Researcher: The target is a cyclic-phosphate processing Receiver domain-containing protein from Paenibacillus.

Target sequence: MAVMLPRLVINGHRIGKEVIMMIHVYLDDYRRCPEGFVLARNAEECLLLLEHEQVGILSLDHDLGEDERTGTELVREMVIRGLYPQTAIYLHTSSMIGRKRMFEMLYTNKPEHVELSNGPMPESLLMQIRGNRV

Starting minibinder sequence: MSDAEEREYRRFLRLRYRVALRVLLSRGNRIQVQVNRRGRVPITAEDVDRFDLDKYPPDTIFYLLLPGDEEWQAMTIEDFEQVLLALILP

Structure prediction before any mutation:
């Protein structure tokens, strides 16, 4: 019995759940996901992560492809269902209209402890998160 | 009608498995796959958008290496599917 660590075991396999802390999510359909972030390609993936994981930082795009819900539609669903990250929301979209709509809904409805930025993550934050992976 | 519902369900599962796979990789797990008893090929974050469990032949073996471990865990498709489901379903 060499396996005594607290962890999730699935069909006799360890999957190491207790090693995982908070994740950070980057919602984008085409940009390179920053190191230290989990990519969500569309609204449905982002909602799954918010619903099932401990999400710290969430960075959103508005334009997610012609056949997909927009970031604004995602934010509406987040508000309706009460799904938010625990730390902060950033808006890295180049869509000025989409960013404004997302910001206004989030500003009005987010929990007080969740920080909201009307722009992308600063480089210093990205470097800090990359460094924490090491 | 049932064919259309089945296709939509399989599409939904593909999306969920890709999300679960991204979570696994973000936690520092390493994943390799062996198809038709050939060499083992890593699955990295760049591969996830094309990941489709339905494309693999039945004798495919997945290998999982937890962070800090030295031994890979070999899994059938069915076992690996259960791992993915556990990550995104309570």
């Amino acid at each position: 019995m060499a396996v005594m660590l607290p962890r999730l075991v699935i069909n006799g396999h360890r999957i190491g759940k207790e090693v995982i802390m908070m994740i950070h999510v980057y919602l984008d359909d085409y940009r390179r996901c920053p190191e230290g972030f989990v990519l969500a390609r569309n609204a449905e993936e982002c909602l799954l992560l918010l619903e099932h994981e401990q999400v710290g930082i969430l960075s959103l795009d508005h334009d997610l492809g012609e056949d997909e819900r927009t970031g604004t539609e995602l934010v509406r669903e987040m508000v309706i269902r009460g799904l938010y990250p625990q730390t902060a929301i950033y808006l890295h979209t180049s869509s000025m209209i989409g960013r404004k709509r997302m910001f206004e809904m989030l500003y009005t409805n987010k929990p007080e402890h969740v920080e909201l930025s009307n722009g992308p993550m600063p480089e210093s934050l990205l470097m800090q998160i990359r460094g924490n992976r090491v | 009608m049932s064919d259309a519902e089945e296709r939509e369900y399989r599409r939904f599962l593909r999306l969920r498995y890709r999300v679960a796979l991204r979570v696994l990789l973000s936690r520092g797990n390493r994943i390799q796959v062996q198809v038709n008893r050939r060499g083992r090929v890593p699955i990295t974050a760049e591969d996830v958008d094309r990941f489709d469990l339905d494309k693999y032949p039945p004798d495919t073996i997945f290998y999982l290496l937890l962070p800090g471990d030295e031994e890979w865990q070999a899994m059938t498709i069915e076992d690996f599917e259960q791992v993915l489901l556990a990550l995104i379903l309570p």

All structures and outcomes here are computed predictions, not measurements.

What happens on changing the binder's alanine 86 to threonine, in helix 3?

Modeller: The change is predicted to be neutral. The starting design cannot be placed reliably on the target, whereas the variant rests Thr86 against the target's Ile10. That contact brings no clear advantage, so the starting design remains the current lead.

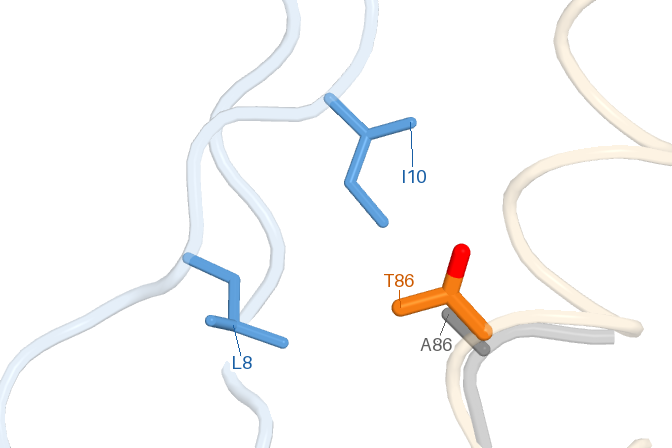
Alanine 86 to threonine, with the old side chain in gray, the new one in orange, and target residues Leu8 and Ile10 in blue. The close-ups each come from a single predicted structure, whose polar contacts are dashed; the discussion ignores those that don't recur across predictions.

Researcher: What about arginine 27 to methionine, in the binder's helix 1?

Modeller: That is predicted to weaken binding, and it is not kept. A positive charge gives way to a flexible hydrophobic side chain, but neither design has a dependable bound structure to explain the loss.

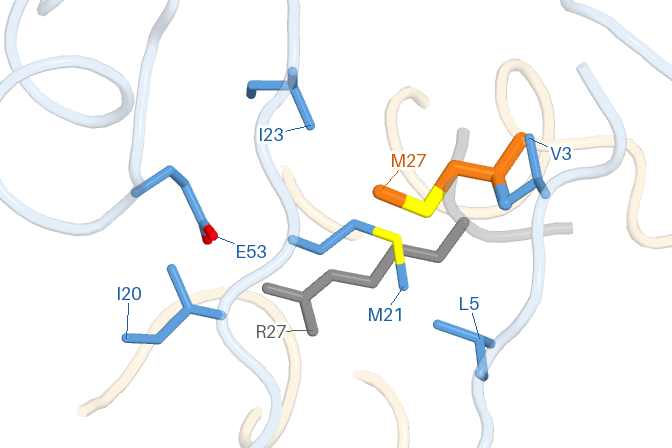
Arginine 27 to methionine, with target residues including Met21, Ile23 and Glu53.

Researcher: And arginine 11 to leucine, earlier in that helix?

Modeller: This variant is predicted to bind more weakly, so Arg11 stays. Leucine is shorter and uncharged, but the binder's placement is uncertain before and after, and no particular contact can be blamed.

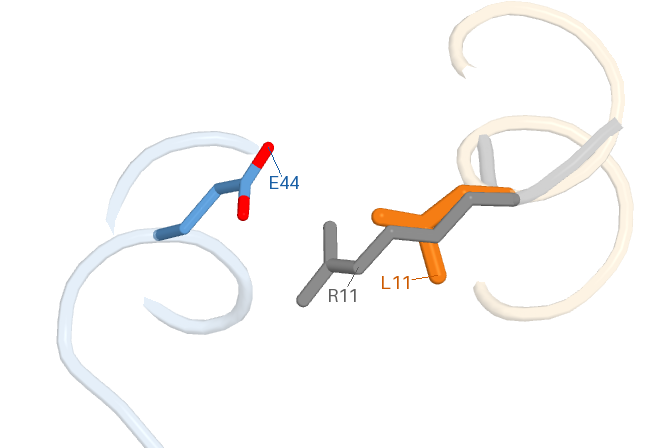
Arginine 11 to leucine, with the target's Glu44 and the old binder laid onto the new pose.

Researcher: How does valine 23 to tyrosine fare, also in helix 1?

Modeller: It is expected to reduce affinity. A compact side chain becomes a large aromatic one, though without a trustworthy pose for either design the cause stays open. The binder keeps Val23.

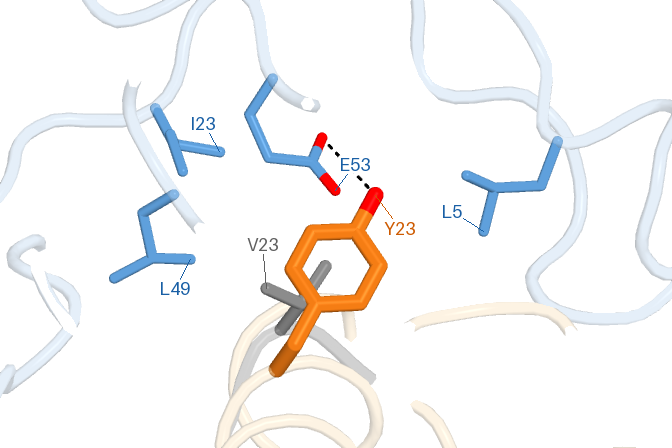
Valine 23 to tyrosine, with target residues Leu5, Ile23, Leu49 and Glu53.

Researcher: What does leucine 66 to phenylalanine do, in a binder loop?

Modeller: Predicted binding is about the same. Both residues are hydrophobic, and neither version settles convincingly onto the target. The starting design is still the current lead.

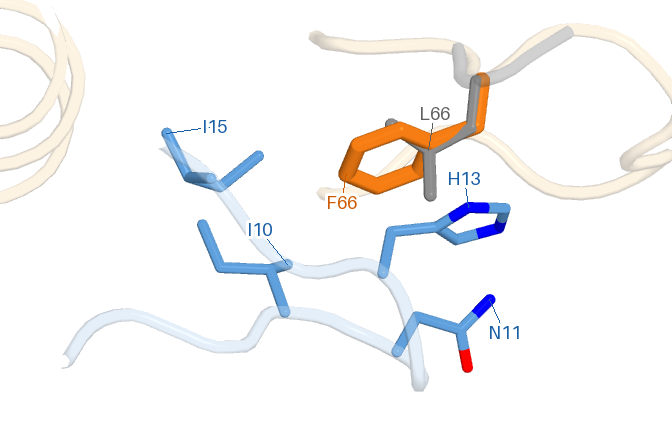
Leucine 66 to phenylalanine, with target residues Ile10, Asn11, His13 and Ile15 and the old binder laid onto the new pose.

Researcher: Back in helix 1, what about serine 26 to histidine?

Modeller: This is predicted to strengthen binding. With serine the binder has no well-defined placement, while with histidine it does, and His26 lies against the target's Gly36, Phe37 and Val38, where a loop runs into a strand. The flat ring probably covers a surface that serine is too small to reach. This variant becomes the current lead.

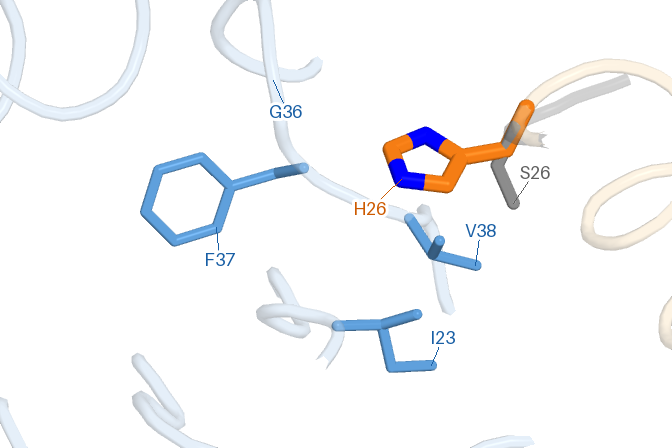
Serine 26 to histidine, with target residues Ile23, Gly36, Phe37 and Val38.

Researcher: With that in place, what comes of leucine 89 to proline, in the loop at the binder's C-terminus?

Modeller: The variant is predicted to bind far more tightly. Leu89 has no consistent target partner, whereas Pro89 sits against the target's His52. Elsewhere, the binder's Val23, Gln73 and Ile88 gain contacts with the target's Glu53, His13 and Leu48, respectively, while binder Leu66 leaves target Arg7. Proline restricts the backbone, which may hold the tail against the target's helix and help seat the rest. The change is carried forward.

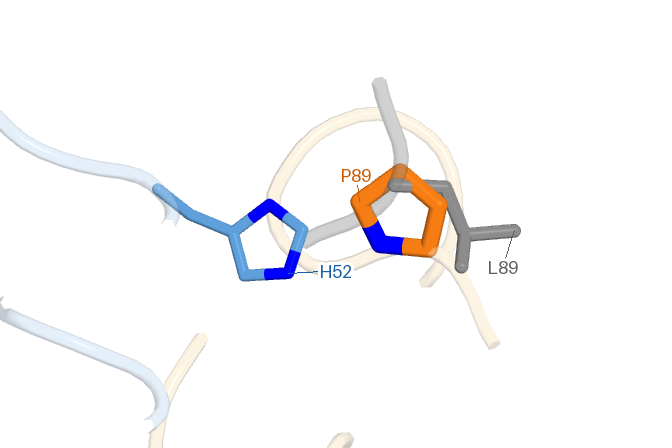
Leucine 89 to proline, with the target's His52.

Researcher: What about glutamate 46 to aspartate, in the binder's helix 2?

Modeller: Affinity is expected to stay much the same. The side chain shortens and keeps its charge, and neither form makes a lasting contact with the target. The current lead retains Glu46.

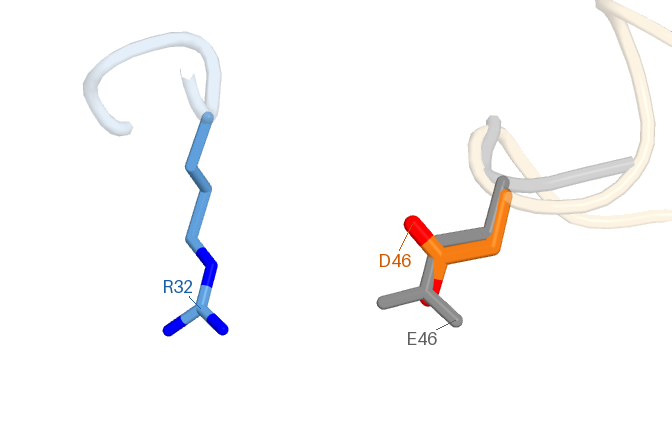
Glutamate 46 to aspartate, with the target's Arg32.

Researcher: And leucine 15 to threonine, in the binder's helix 1?

Modeller: That is expected to enhance affinity. Leu15 touches the target's Glu44, Glu45 and Leu48, while Thr15 touches only Glu44, but the binder's neighbouring Arg16 now forms a salt bridge with Glu44. A smaller, polar residue plausibly suits this acidic patch and leaves room for the arginine. Thr15 joins His26 and Pro89 in the current lead.

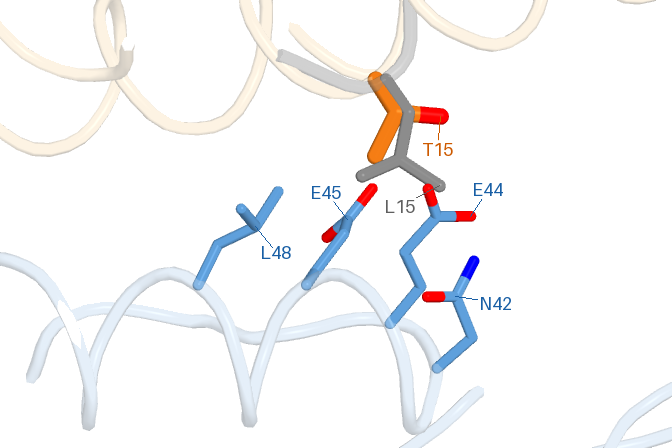
Leucine 15 to threonine, with target residues Asn42, Glu44, Glu45 and Leu48.

Researcher: At the same position, what does threonine 15 to lysine do?

Modeller: It is predicted to be strongly deleterious. Where threonine simply rests against the target's Glu44, lysine makes a salt bridge with it, but the bridge from the binder's Arg16 disappears. The lysine may compete for a carboxylate that is already well paired, so a complementary charge need not be a gain. Thr15 stays.

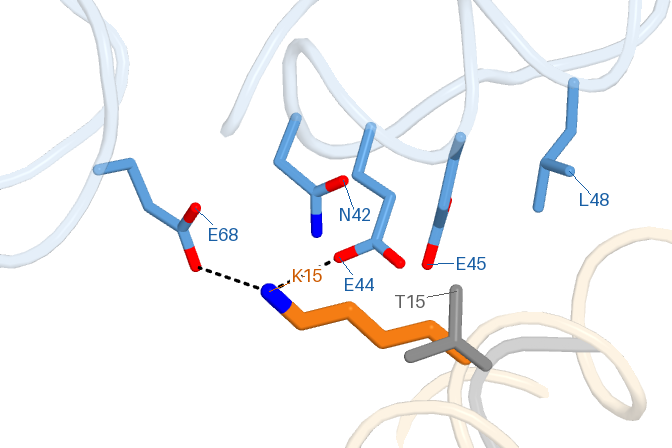
Threonine 15 to lysine, with target residues including Glu44, Glu45 and Leu48.

Researcher: How does the binder respond to changing arginine 11 to tyrosine?

Modeller: It is predicted to bind much more weakly. In the current lead, Arg11 forms a salt bridge with the target's Glu44, and with tyrosine the whole binding arrangement becomes uncertain. Losing the charge is a likely cause, which would also fit the earlier result with leucine. The change is dropped.

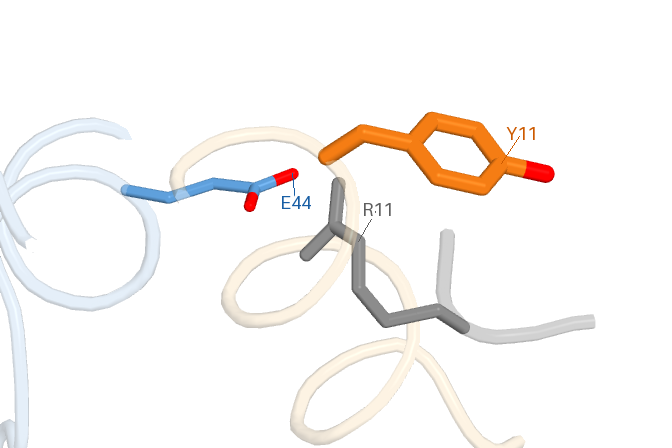
Arginine 11 to tyrosine, with the target's Glu44 and the variant laid onto the earlier design's pose.

Researcher: What about arginine 22 to valine, further along helix 1?

Modeller: This is expected to reduce affinity sharply. Arg22 leans on the target's Leu39 and forms a salt bridge with its Glu45, despite lying near the target's positively charged Arg41. Valine has neither that reach nor that charge, which may be why the variant lacks a reliable pose. Arg22 is retained.

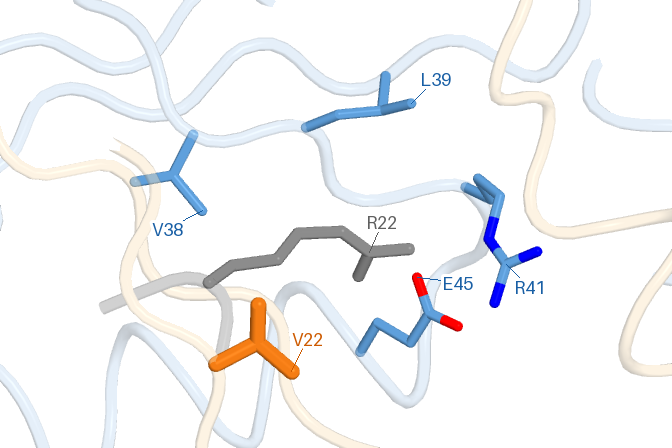
Arginine 22 to valine, with target residues Val38, Leu39, Arg41 and Glu45.

Researcher: And histidine 26 to isoleucine, in the same helix?

Modeller: The change is predicted to weaken binding greatly. His26 covers the target's Gly36, Phe37 and Val38, while Ile26 finds no stable partner and the binder adopts a different pose. Taken with serine, this suggests that the site favors histidine's ring shape or its particular polar groups, and that hydrophobic bulk is no substitute. His26 stays.

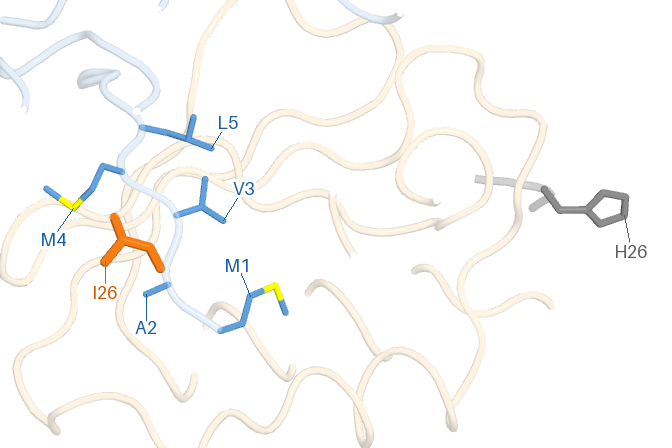
Histidine 26 to isoleucine, with target residues Met1 through Leu5 and the old binder laid onto the new pose.

Researcher: What follows from aspartate 69 to tryptophan, in a binder loop?

Modeller: It is predicted to be neutral. Asp69 forms a salt bridge with the target's Arg14, whereas Trp69 lies against the target's His13. The pose shifts, and binder Gln73 picks up a contact with target Ile10. The new packing may roughly offset the lost charge pair. The current lead is unchanged.

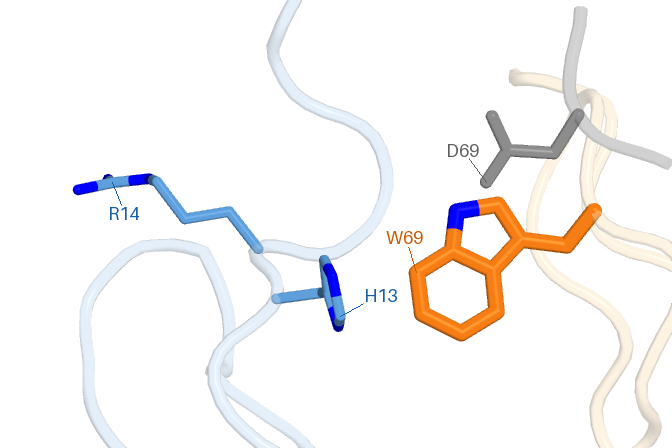
Aspartate 69 to tryptophan, with target residues His13 and Arg14.

Researcher: Returning to helix 1, what about threonine 15 to tyrosine?

Modeller: That variant is predicted to bind far more weakly, and it is set aside. Tyrosine keeps the contact with the target's Glu44 and extends to Glu45. Binder Val83 also meets target Ile10, and binder Pro89 gains a backbone hydrogen bond to target His52. Yet the salt bridge from binder Arg16 to Glu44 is lost. It is absent with leucine, lysine and tyrosine alike, suggesting that larger residues at position 15 get in its way.

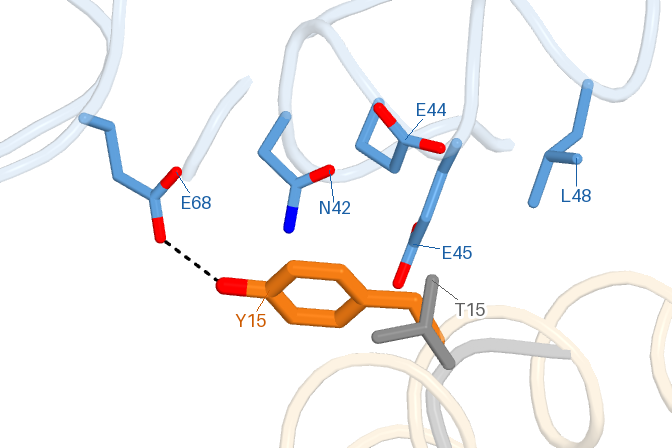
Threonine 15 to tyrosine, with target residues including Glu44, Glu45 and Leu48.

Researcher: How does arginine 22 to tyrosine compare with the current lead?

Modeller: It is predicted to be highly deleterious. Tyr22 contacts the target's Val38 and Leu39 but lacks arginine's salt bridge to Glu45. The binder's Val19 and Val23 also lose touch with the target's Leu48 and Glu53, respectively. As with valine, the inference is that this position needs the charge pair, perhaps to keep helix 1 seated. Arg22 stays.

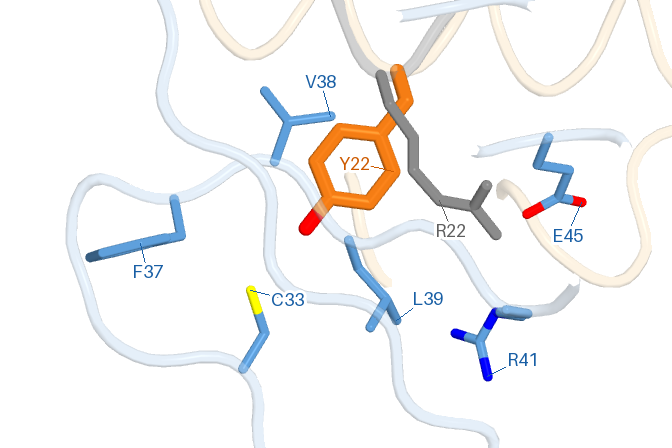
Arginine 22 to tyrosine, with target residues including Val38, Leu39, Arg41 and Glu45.

Researcher: And arginine 27 to isoleucine, in that same helix?

Modeller: Expected affinity is essentially unchanged, so Arg27 remains. Its salt bridge with the target's Glu53 is exchanged for a hydrophobic contact with the target's Met21, which may compensate. Methionine here is predicted to weaken binding of the starting design, so this tolerance may depend on the side chain or on the rest of the binder.

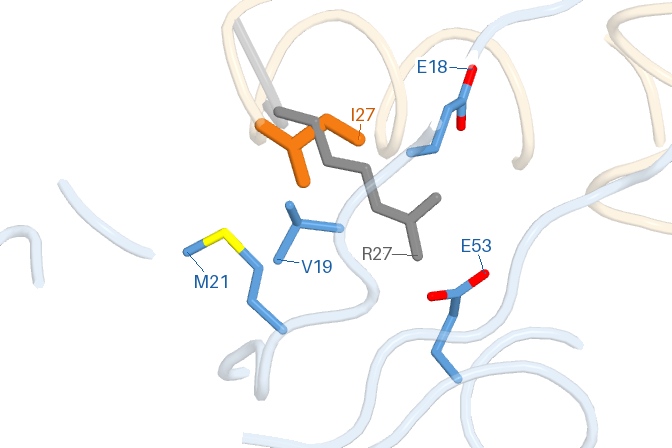
Arginine 27 to isoleucine, with target residues Glu18, Val19, Met21 and Glu53.

Researcher: Which design ranks best overall?

Modeller: The one combining serine 26 to histidine, leucine 89 to proline and leucine 15 to threonine. It is predicted to bind far more tightly than the start, and its interface is modelled with confidence.

Its sequence is: MSDAEEREYRRFLRTRYRVALRVLLHRGNRIQVQVNRRGRVPITAEDVDRFDLDKYPPDTIFYLLLPGDEEWQAMTIEDFEQVLLALIPP

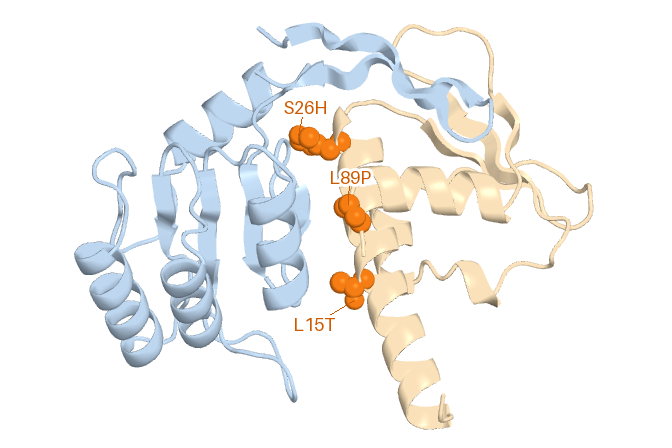
The whole final complex, with the target in pale blue, the binder in pale orange and the side chains that differ from the start as orange spheres.

Researcher: What does this target want from a binder?

Modeller: The predictions favor a helix that presents arginines to the target's acidic helix, with binder Arg11 and Arg16 pairing with Glu44, and Arg22 with Glu45. Between them, the binder's hydrophobic Val19 meets the target's Leu48 and Leu49. They also favor a small residue such as threonine at binder position 15, histidine at 26 against the target's Gly36 to Val38, and proline at 89 against its His52.

The modelled interface extends further, though no variant isolates these contacts. Binder Asp49 pairs with target Arg41, Gln73 hydrogen-bonds to the backbone of target Arg14, Asp79 hydrogen-bonds to target Asn11 and His13, and Val83 rests on target Ile15. Binder positions 27 and 69 appear more flexible, each able to trade a salt bridge for packing.

The predictions argue against uncharged replacements at binder positions 11 and 22, serine or isoleucine at 26, and long or bulky residues at 15, where added contacts come with the loss of Arg16's salt bridge.